The target is a DUF7673 domain-containing protein from Pseudomonadota.

Target sequence: MQMTPRQSAAYRYLLNHALVHLTDTARAAGAILLNSYNDELPNTEFKIGRFRHFDSINRANVLTYLDWLGSAPGLYPPSSDMDKLKRAWMERGWF

Starting nanobody, numbered sequentially along the chain, as is the target: QVQLVESGGGLVQAGDSLRLSCAASGRTFSILSMGWFRQAPGKERERVASISLPDGSTDYADSVKGRFTISRDNAKRTLYLQMNTLKPEDTAVYYCAAVPTDYRLYWGQGTQVTVSS

Modelled complex:
Amino acid sequence: MQMTPRQSAAYRYLLNHALVHLTDTARAAGAILLNSYNDELPNTEFKIGRFRHFDSINRANVLTYLDWLGSAPGLYPPSSDMDKLKRAWMERGWF
Amino acid sequence: QVQLVESGGGLVQAGDSLRLSCAASGRTFSILSMGWFRQAPGKERERVASISLPDGSTDYADSVKGRFTISRDNAKRTLYLQMNTLKPEDTAVYYCAAVPTDYRLYWGQGTQVTVSS
């Protein structure tokens, strides 16, 4: 099942937040995306208790993204987006 | 192509304060976020503090929370790090970093901070 417009907006928000900001929240958003894409990537395990530190917008977008992830077995975020995020993580030293 | 120049490093004693500055210049890229990283001898570079420029949100490494404050003067395109209650463990080369609209990470040359006991 493809993303709905709402799911796509949530995904794009999380991706942009992860690419742009150097905050713990941006790192957490990036970890969620990278881990859902390839769970063998180092340091991408998201500790669920850190979910309480998201602002309301990131929290809502994570929930919407996870709904897509759980309802769309065998579908993945675009590899071109994940390559950008992996490059950002490498440059930041977060792997 | 963003160029970053740090200043304000030096030798201080434990308990002292120091303020680092980072001037951003170069092409007309809008800067989306900035931060301070540090690297001690034999250790990997680590994030110290960051600021997201659209919304002003800040984030700190646990080891510096309550002691360090990141801030920015938008008019001067300058990033600051106020470092209070310095400890010998804060000794490192401190680097300014920026993420402009190309999403690349640009670094300054670094400024040495040495905290003696």
């Amino acid at each position: 099942m493809q993303m709905t417009p709402r799911q796509s907006a949530a995904y794009r928000y999380l991706l942009n937040h992860a690419l742009v900001h150097l905050t713990d929240t941006a790192r957490a958003a990036g970890a969620i995306l990278l881990n859902s894409y390839n769970d063998e990537l180092p340091n991408t395990e998201f500790k669920i208790g850190r979910f309480r530190h998201f602002d309301s917008i990131n929290r809502a977008n994570v929930l919407t993204y996870l709904d897509w992830l759980g309802s769309a077995p065998g579908l993945y975020p675009p590899s071109s987006d994940m390559d950008k995020l992996k490059r950002a993580w490498m440059e930041r030293g977060w792997f | 192509q963003v160029q970053l120049v740090e200043s304000g490093g030096g030798l201080v004693q434990a308990g002292d304060s120091l303020r680092l500055s980072c001037a951003a210049s170069g092409r007309t890229f809008s800067i989306l976020s900035m931060g301070w990283f540090r690297q001690a001898p034999g250790k990997e570079r680590e994030r110290v503090a960051s600021i997201s420029l659209p919304d002003g949100s800040t984030d700190y490494a646990d080891s510096v929370k309550g002691r360090f404050t990141i801030s920015r003067d938008n008019a001067k395109r300058t990033l600051y790090l106020q470092m209070n209650t310095l400890k010998p463990e804060d000794t490192a080369v401190y680097y300014c970093a920026a993420v402009p609209t190309d999403y690349r990470l640009y670094w300054g040359q670094g400024t040495q901070v040495t905290v003696s006991s």

All structures and binding effects here come from computation, not measurement.

Q: Does the nanobody hold the target more tightly with S33T in CDR1?

A: Seemingly not; its predicted grip loosens. The binder's S33 hydrogen-bonds to the backbone of target V20. Threonine keeps the hydroxyl but adds a methyl group, which may crowd that bond. The candidate has no reliable bound structure, and the starting design remains the parent.

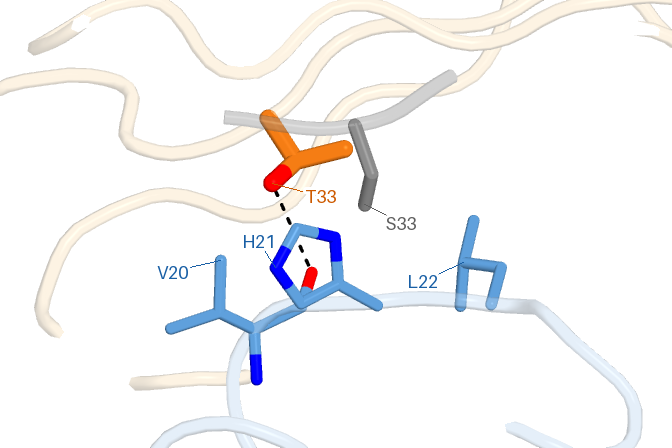
S33T beside target V20, H21 and L22, with the old side chain gray, the new one orange and target residues blue. These views use one predicted model apiece and draw its polar contacts as dashes; the text counts only contacts that most of the models share.

Q: In the model, do G35F in CDR1 and L105F in CDR3 tighten or loosen the complex?

A: They loosen it, so the parent stays. Binder G35 only grazes target L22, while binder L105 rests against target E91 and R92 and hydrogen-bonds to E91 through its own backbone. Two added rings may be too bulky, but the placement becomes uncertain and neither replacement can be singled out.

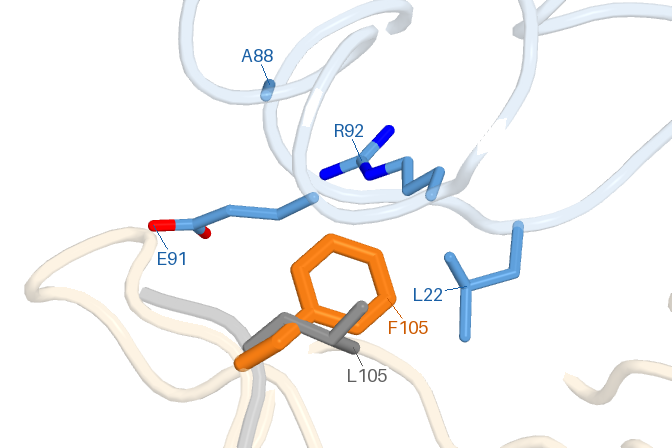
L105F overlaid on the earlier design's pose, near target L22, A88, E91 and R92.

Q: What is the binding outcome of L105Y?

A: Impaired binding is predicted, and the parent is kept. Leucine's fit against target E91 and R92 gives way to a complex with no settled arrangement. Since this replacement comes alone, it suggests that a large aromatic side chain suits the spot poorly.

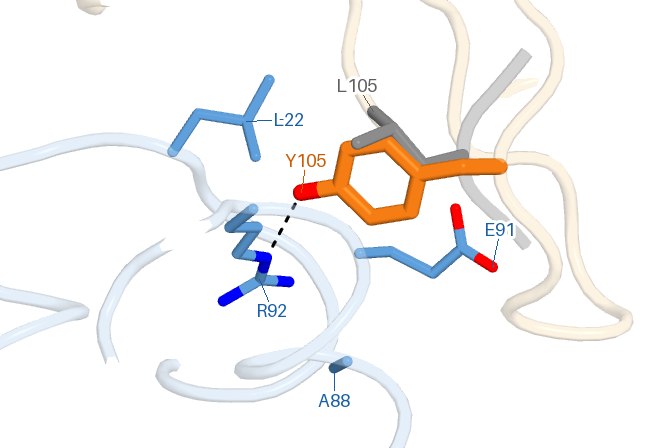
L105Y with target L22, A88, E91 and R92.

Q: Does S52A in CDR2 give a firmer hold?

A: Seemingly not; the predicted grip stays similar. Binder S52 hydrogen-bonds to target H21, and alanine simply leans against that residue instead. The bond appears dispensable, or the nonpolar contact makes up for it. The parent keeps serine.

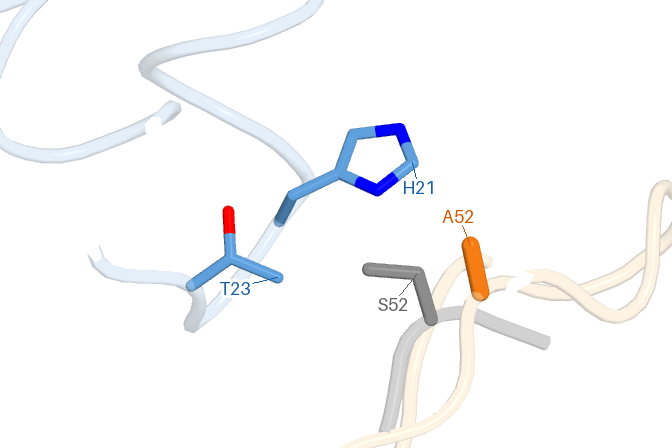
S52A next to target H21 and T23.

Q: Do D59R in CDR2 and R104N in CDR3 tighten or loosen the modelled complex?

A: They loosen it, and neither is kept. Binder D59 touches target T23 and hydrogen-bonds to the backbone of target D24, despite sharing its negative charge. Binder R104 lies against the similarly positive target R87 but forms a salt bridge with target E91. The replacements remove both like-charge pairings, yet leave no dependable pose. The original bonds may be worth more than the repulsion costs, though the two effects cannot be separated.

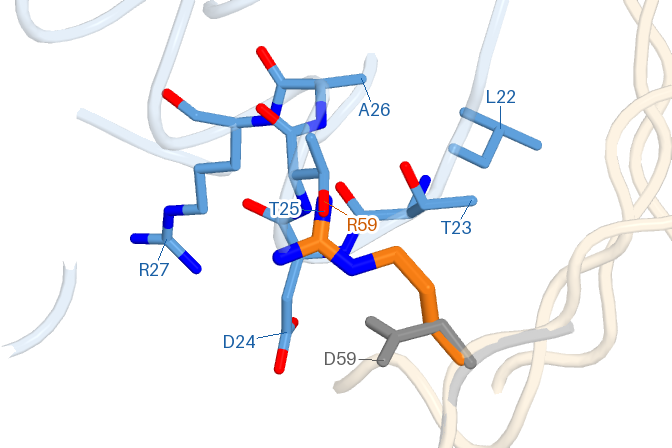
D59R overlaid on the earlier design's pose, alongside target L22 through R27.

Q: How does L105R affect binding?

A: Predicted binding is impaired, so the parent stands. Arginine could in principle pair with target E91, but it would also bring a positive charge near target R92. The model cannot place this candidate with confidence, and a long, charged side chain seems a poor substitute for leucine's compact packing.

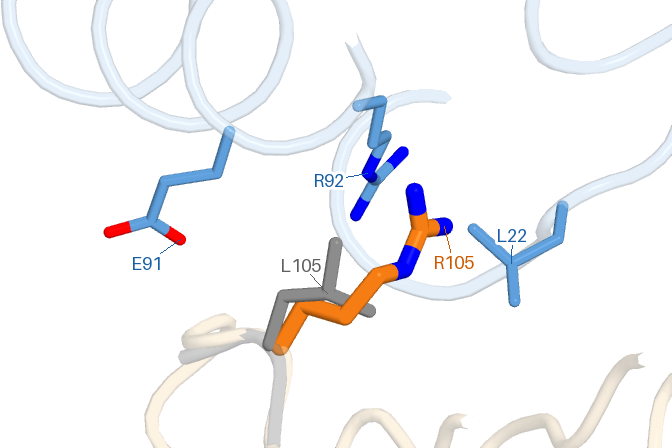
L105R overlaid on the earlier design's pose, near target L22, E91 and R92.

Q: Does the L105I candidate grip the target more tightly?

A: Seemingly yes, and by a large predicted margin. Isoleucine keeps the packing against target E91 and R92 and also reaches target L22, although the backbone hydrogen bond to E91 disappears. It is the same size as leucine but branches closer to the backbone, so the gain plausibly comes from a better-fitting shape. This candidate becomes the parent.

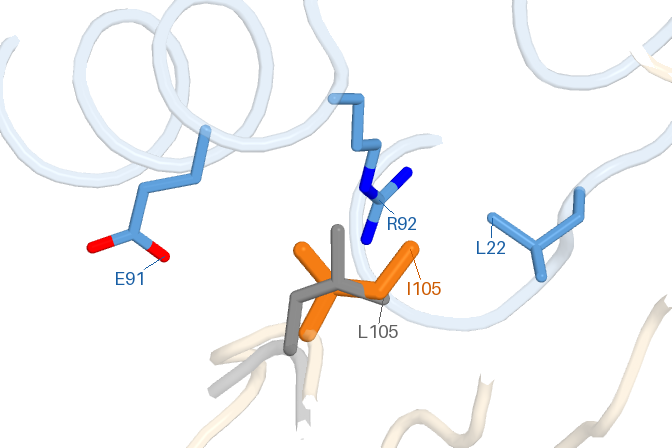
L105I among target L22, E91 and R92.

Q: With I105 in place, does S33T tighten or loosen the modelled complex?

A: It loosens it greatly and is dropped. The parent's S33 still hydrogen-bonds to the backbone of target V20, and threonine again leaves the docking uncertain. The improvement in CDR3 apparently does not make this position more forgiving.

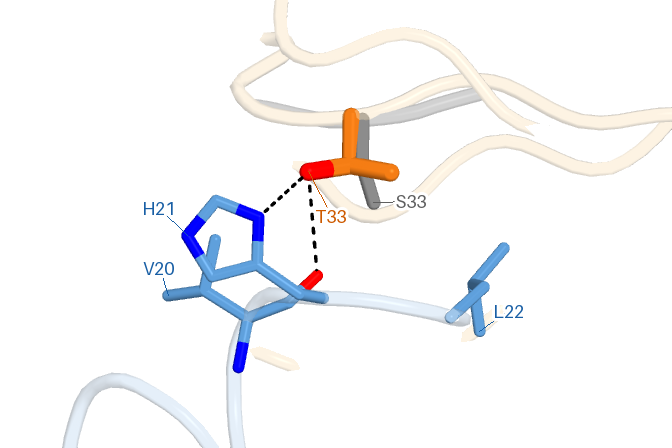
S33T with target V20, H21 and L22.

Q: What does D55N in CDR2 do to binding?

A: Predicted binding is essentially unchanged. Neither aspartate nor asparagine makes a lasting contact with the target, so removing this charge probably matters little to the interface. The parent retains D55.

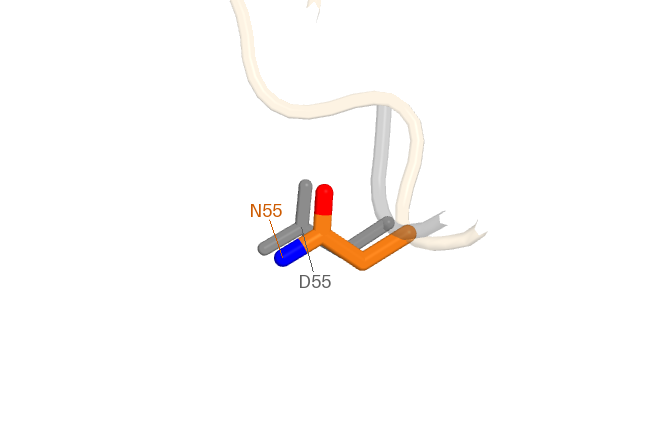
D55N, with no target residue close enough to be drawn.

Q: Do S33A in CDR1 and Y103H in CDR3 strengthen the hold?

A: Seemingly not; the predicted grip loosens sharply, and the parent stays. Alanine lacks the hydroxyl that binder S33 offers to the backbone of target V20. Histidine is smaller and more polar than binder Y103, which lies across target L19, V20 and K84. Either loss could explain why no convincing pose emerges.

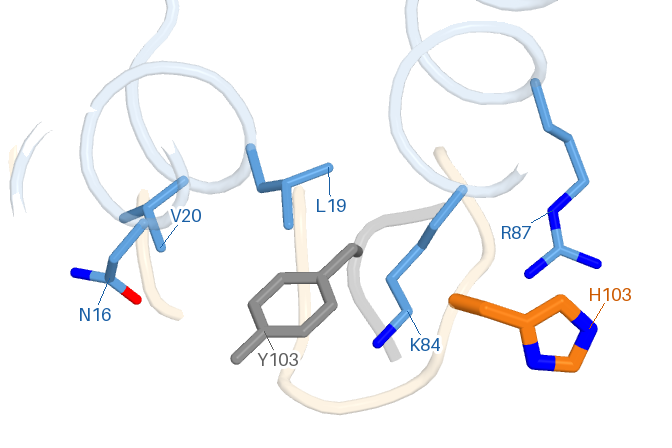
Y103H overlaid on the earlier design's pose, near target N16, L19, V20, K84 and R87.

Q: In the model, do L32V in CDR1 and S50G in CDR2 tighten or loosen the complex?

A: They loosen it, and both are discarded. Valine at binder position 32 still meets target V20. Glycine, however, only brushes target L22, where S50 both packed and hydrogen-bonded to the backbone. Elsewhere, binder D59 and V99 gain contact with target D24 and V20 respectively, while binder I105 loses target R92. The missing serine is a plausible cause, but it is not tested alone.

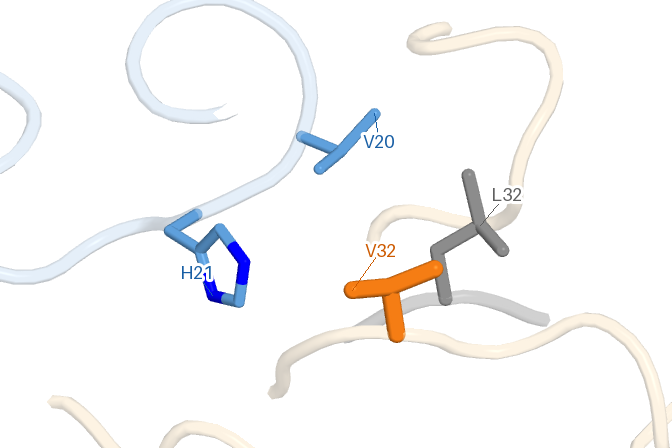
L32V beside target V20 and H21.

Q: What is the binding outcome of S50W in CDR2 with R104H in CDR3?

A: Severely impaired binding is predicted, with no trustworthy pose, so the parent is unchanged. Tryptophan puts a large ring where binder S50 fits closely against target L22. Histidine, shorter and mostly neutral, is unlikely to preserve the salt bridge from binder R104 to target E91. Either or both could be responsible.

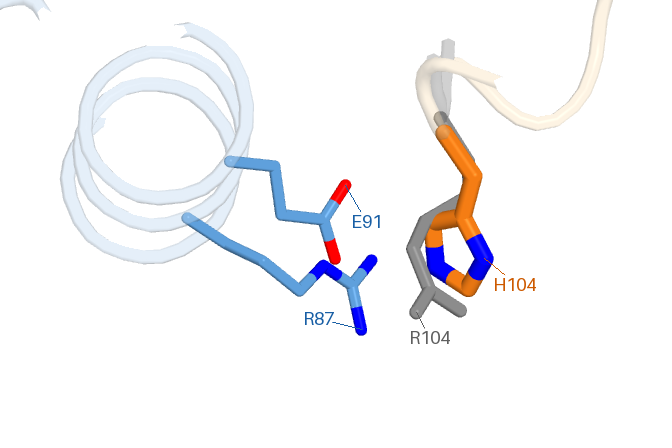
R104H overlaid on the earlier design's pose, near target R87 and E91.

Q: Does the candidate with G35L in CDR1 and I105Y in CDR3 hold on more tightly?

A: Seemingly not; its predicted grip is far looser, and it is set aside. Binder G35 just skims target L22, and binder I105 sits against target L22, E91 and R92. Enlarging both may overfill the space around L22, though the resulting pose is too uncertain to show this. The outcome agrees with the earlier result for tyrosine at 105 but says little about position 35 alone.

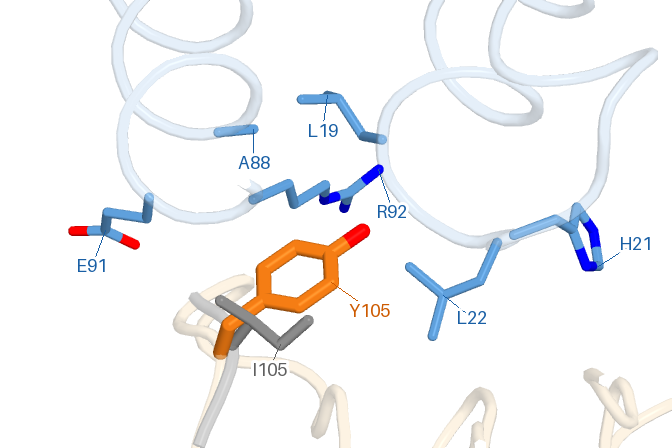
I105Y overlaid on the earlier design's pose, near target L19, H21, L22, A88, E91 and R92.

Q: Does L53I in CDR2 tighten or loosen the complex?

A: Neither; the modelled complex is about as tight as before. Binder position 53 has no persistent target contact with either side chain, so the change in branching presumably has nothing to fit against. The parent keeps leucine.

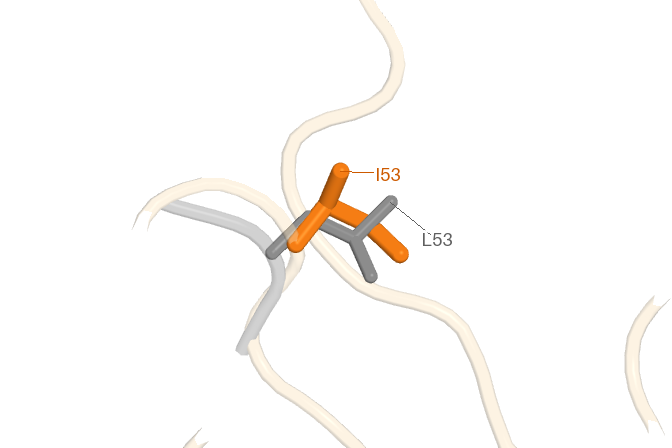
L53I, with no target residue near enough to appear.

Q: How does binding respond to D59H?

A: It is predicted to be badly impaired, and the parent stays. Histidine removes the negative charge beside target D24, but the candidate no longer docks in a well-defined way. Aspartate's fit against target T23 and the D24 backbone may matter more than the charge clash.

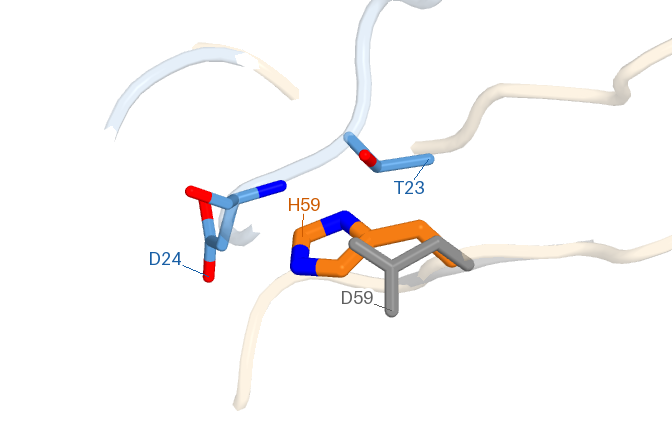
D59H overlaid on the earlier design's pose, next to target T23 and D24.

Q: Do S52F in CDR2 and T101V in CDR3 give a tighter grip?

A: Seemingly yes; the predicted grip is much tighter. Phenylalanine trades serine's hydrogen bond to target H21 for packing against it, offering a far broader surface than alanine did. Binder position 101 has no steady target contact before or after. Meanwhile, binder S33 gains a contact with target L22 and binder I105 loses one. F52 is the more obvious contributor, but an indirect effect of V101 cannot be excluded. Both pass into the new parent.

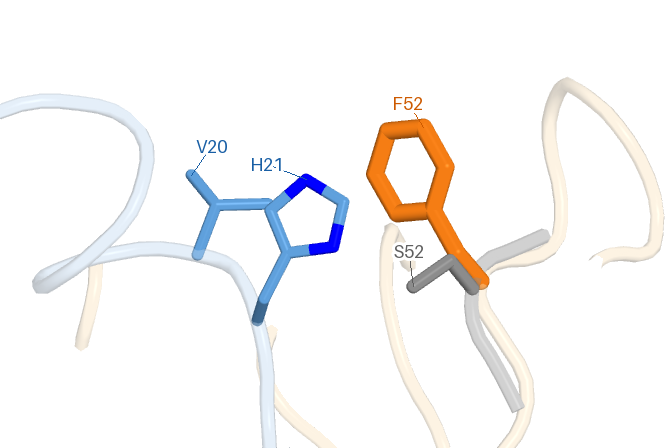
S52F beside target V20 and H21.

Q: Do D59E and I105L tighten or loosen the modelled complex?

A: They loosen it, so the parent stands. Binder E59 keeps the contact with target T23 and the like charge near D24, and adds packing against D24 and a hydrogen bond to its backbone. Binder L105 recovers its backbone bond to target E91. But the framework loses ground: binder R47 gives up its bond to the target L22 backbone and its contact with T23, and binder W107 loses its bond to the target E91 backbone. Those losses may outweigh the local gains. The result fits the earlier preference for isoleucine, leaving glutamate's own effect unclear.

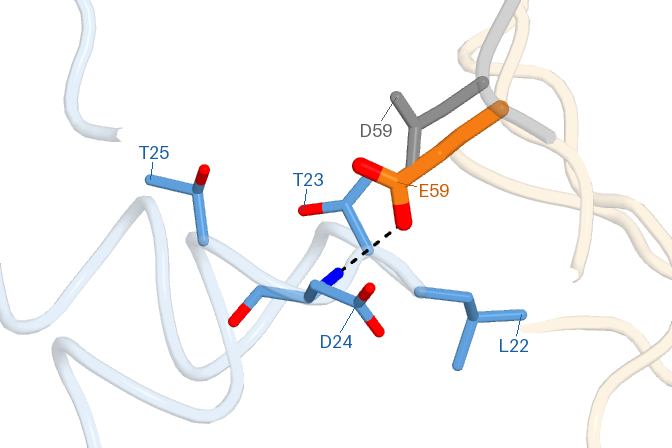
D59E alongside target L22, T23, D24 and T25.

Q: What is the binding outcome of F52G?

A: Impaired binding is predicted, and the parent keeps F52. Without the ring, this position hardly reaches target H21. Binder S33 also loses its contact with target L22, and binder S50 its bond to the L22 backbone. Binder D59 regains its bond to the target D24 backbone and binder I105 touches target L22 again, apparently without making up the difference. With V101 still present, this supports a contribution from phenylalanine itself.

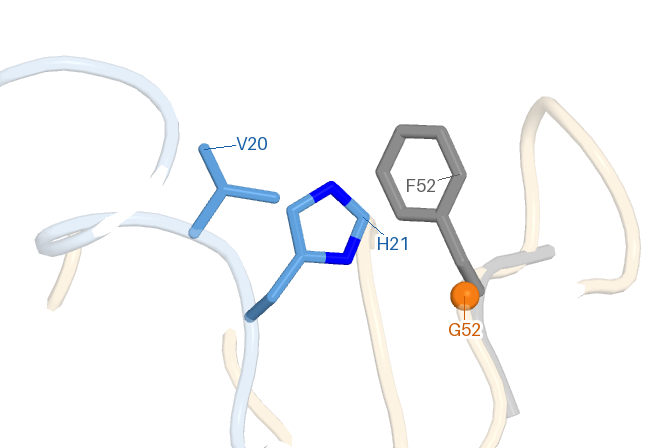
F52G next to target V20 and H21.

Q: Does the nanobody hold on more tightly with S33T and F52G together?

A: Seemingly not; the predicted grip loosens greatly, and the parent is retained. Binder T33 presses against target V20 and L22 but lacks serine's hydrogen bond to the V20 backbone. Binder G52 has no stable target contact, and binder S50 loses its bond to the target L22 backbone, although binder I105 regains contact with L22. The drop is larger than with F52G alone, suggesting that threonine's packing is a poor exchange for serine's bond.

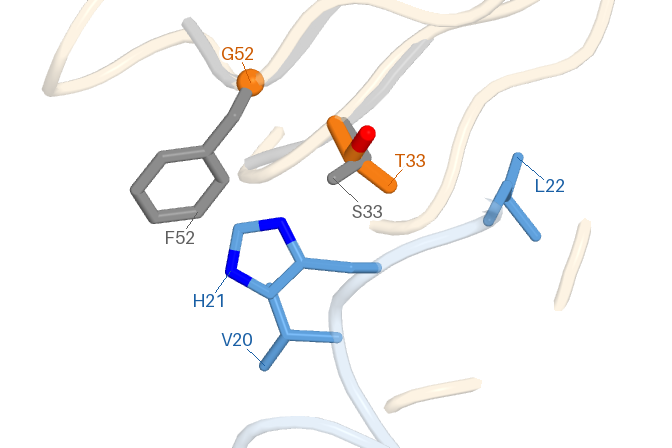
S33T and F52G with target V20, H21 and L22.

The best design overall carries S52F, T101V and L105I. It has a confidently modelled interface and is predicted to bind far better than the starting nanobody.

Final sequence: QVQLVESGGGLVQAGDSLRLSCAASGRTFSILSMGWFRQAPGKERERVASIFLPDGSTDYADSVKGRFTISRDNAKRTLYLQMNTLKPEDTAVYYCAAVPVDYRIYWGQGTQVTVSS

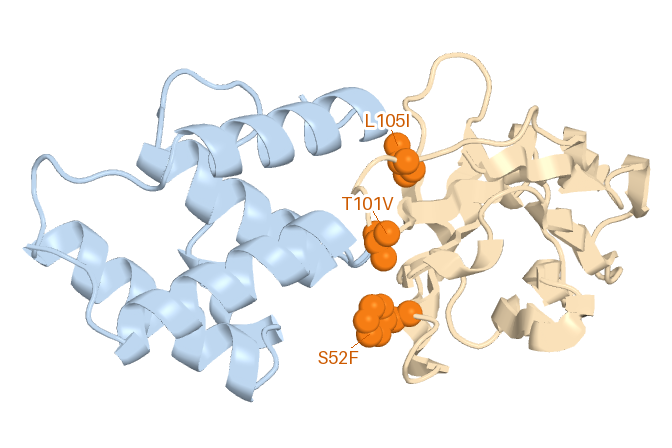
The whole final complex, with the target pale blue, the binder pale orange and the side chains that differ from the start shown as orange spheres.

The predictions favor a binder that closely surrounds the target's V20 to D24 stretch. Small serines at binder positions 33 and 50 hydrogen-bond to the backbone of target V20 and L22, and the evidence for serine is strongest at 33. Binder F37 and V99 give target L22 nonpolar company, binder L32 and Y103 cover target V20, and an aromatic ring at binder position 52 lies against target H21. Binder R47 forms a salt bridge with target D24, while a short aspartate at binder position 59 is preferred to histidine despite the neighboring like charge.

At target E91 and R92, the predictions favor a compact, nonpolar isoleucine at binder position 105, supported by the salt bridge from binder R104 and a hydrogen bond from binder W107 to the E91 backbone. They disfavor tyrosine or arginine at binder position 105, threonine at 33 and glycine at 52. Added bulk at 35 or 50 and replacements of Y103 or R104 also look risky, though these appear only in pairs. Conservative replacements at binder positions 53 and 55, which make no steady target contact, are expected to change little.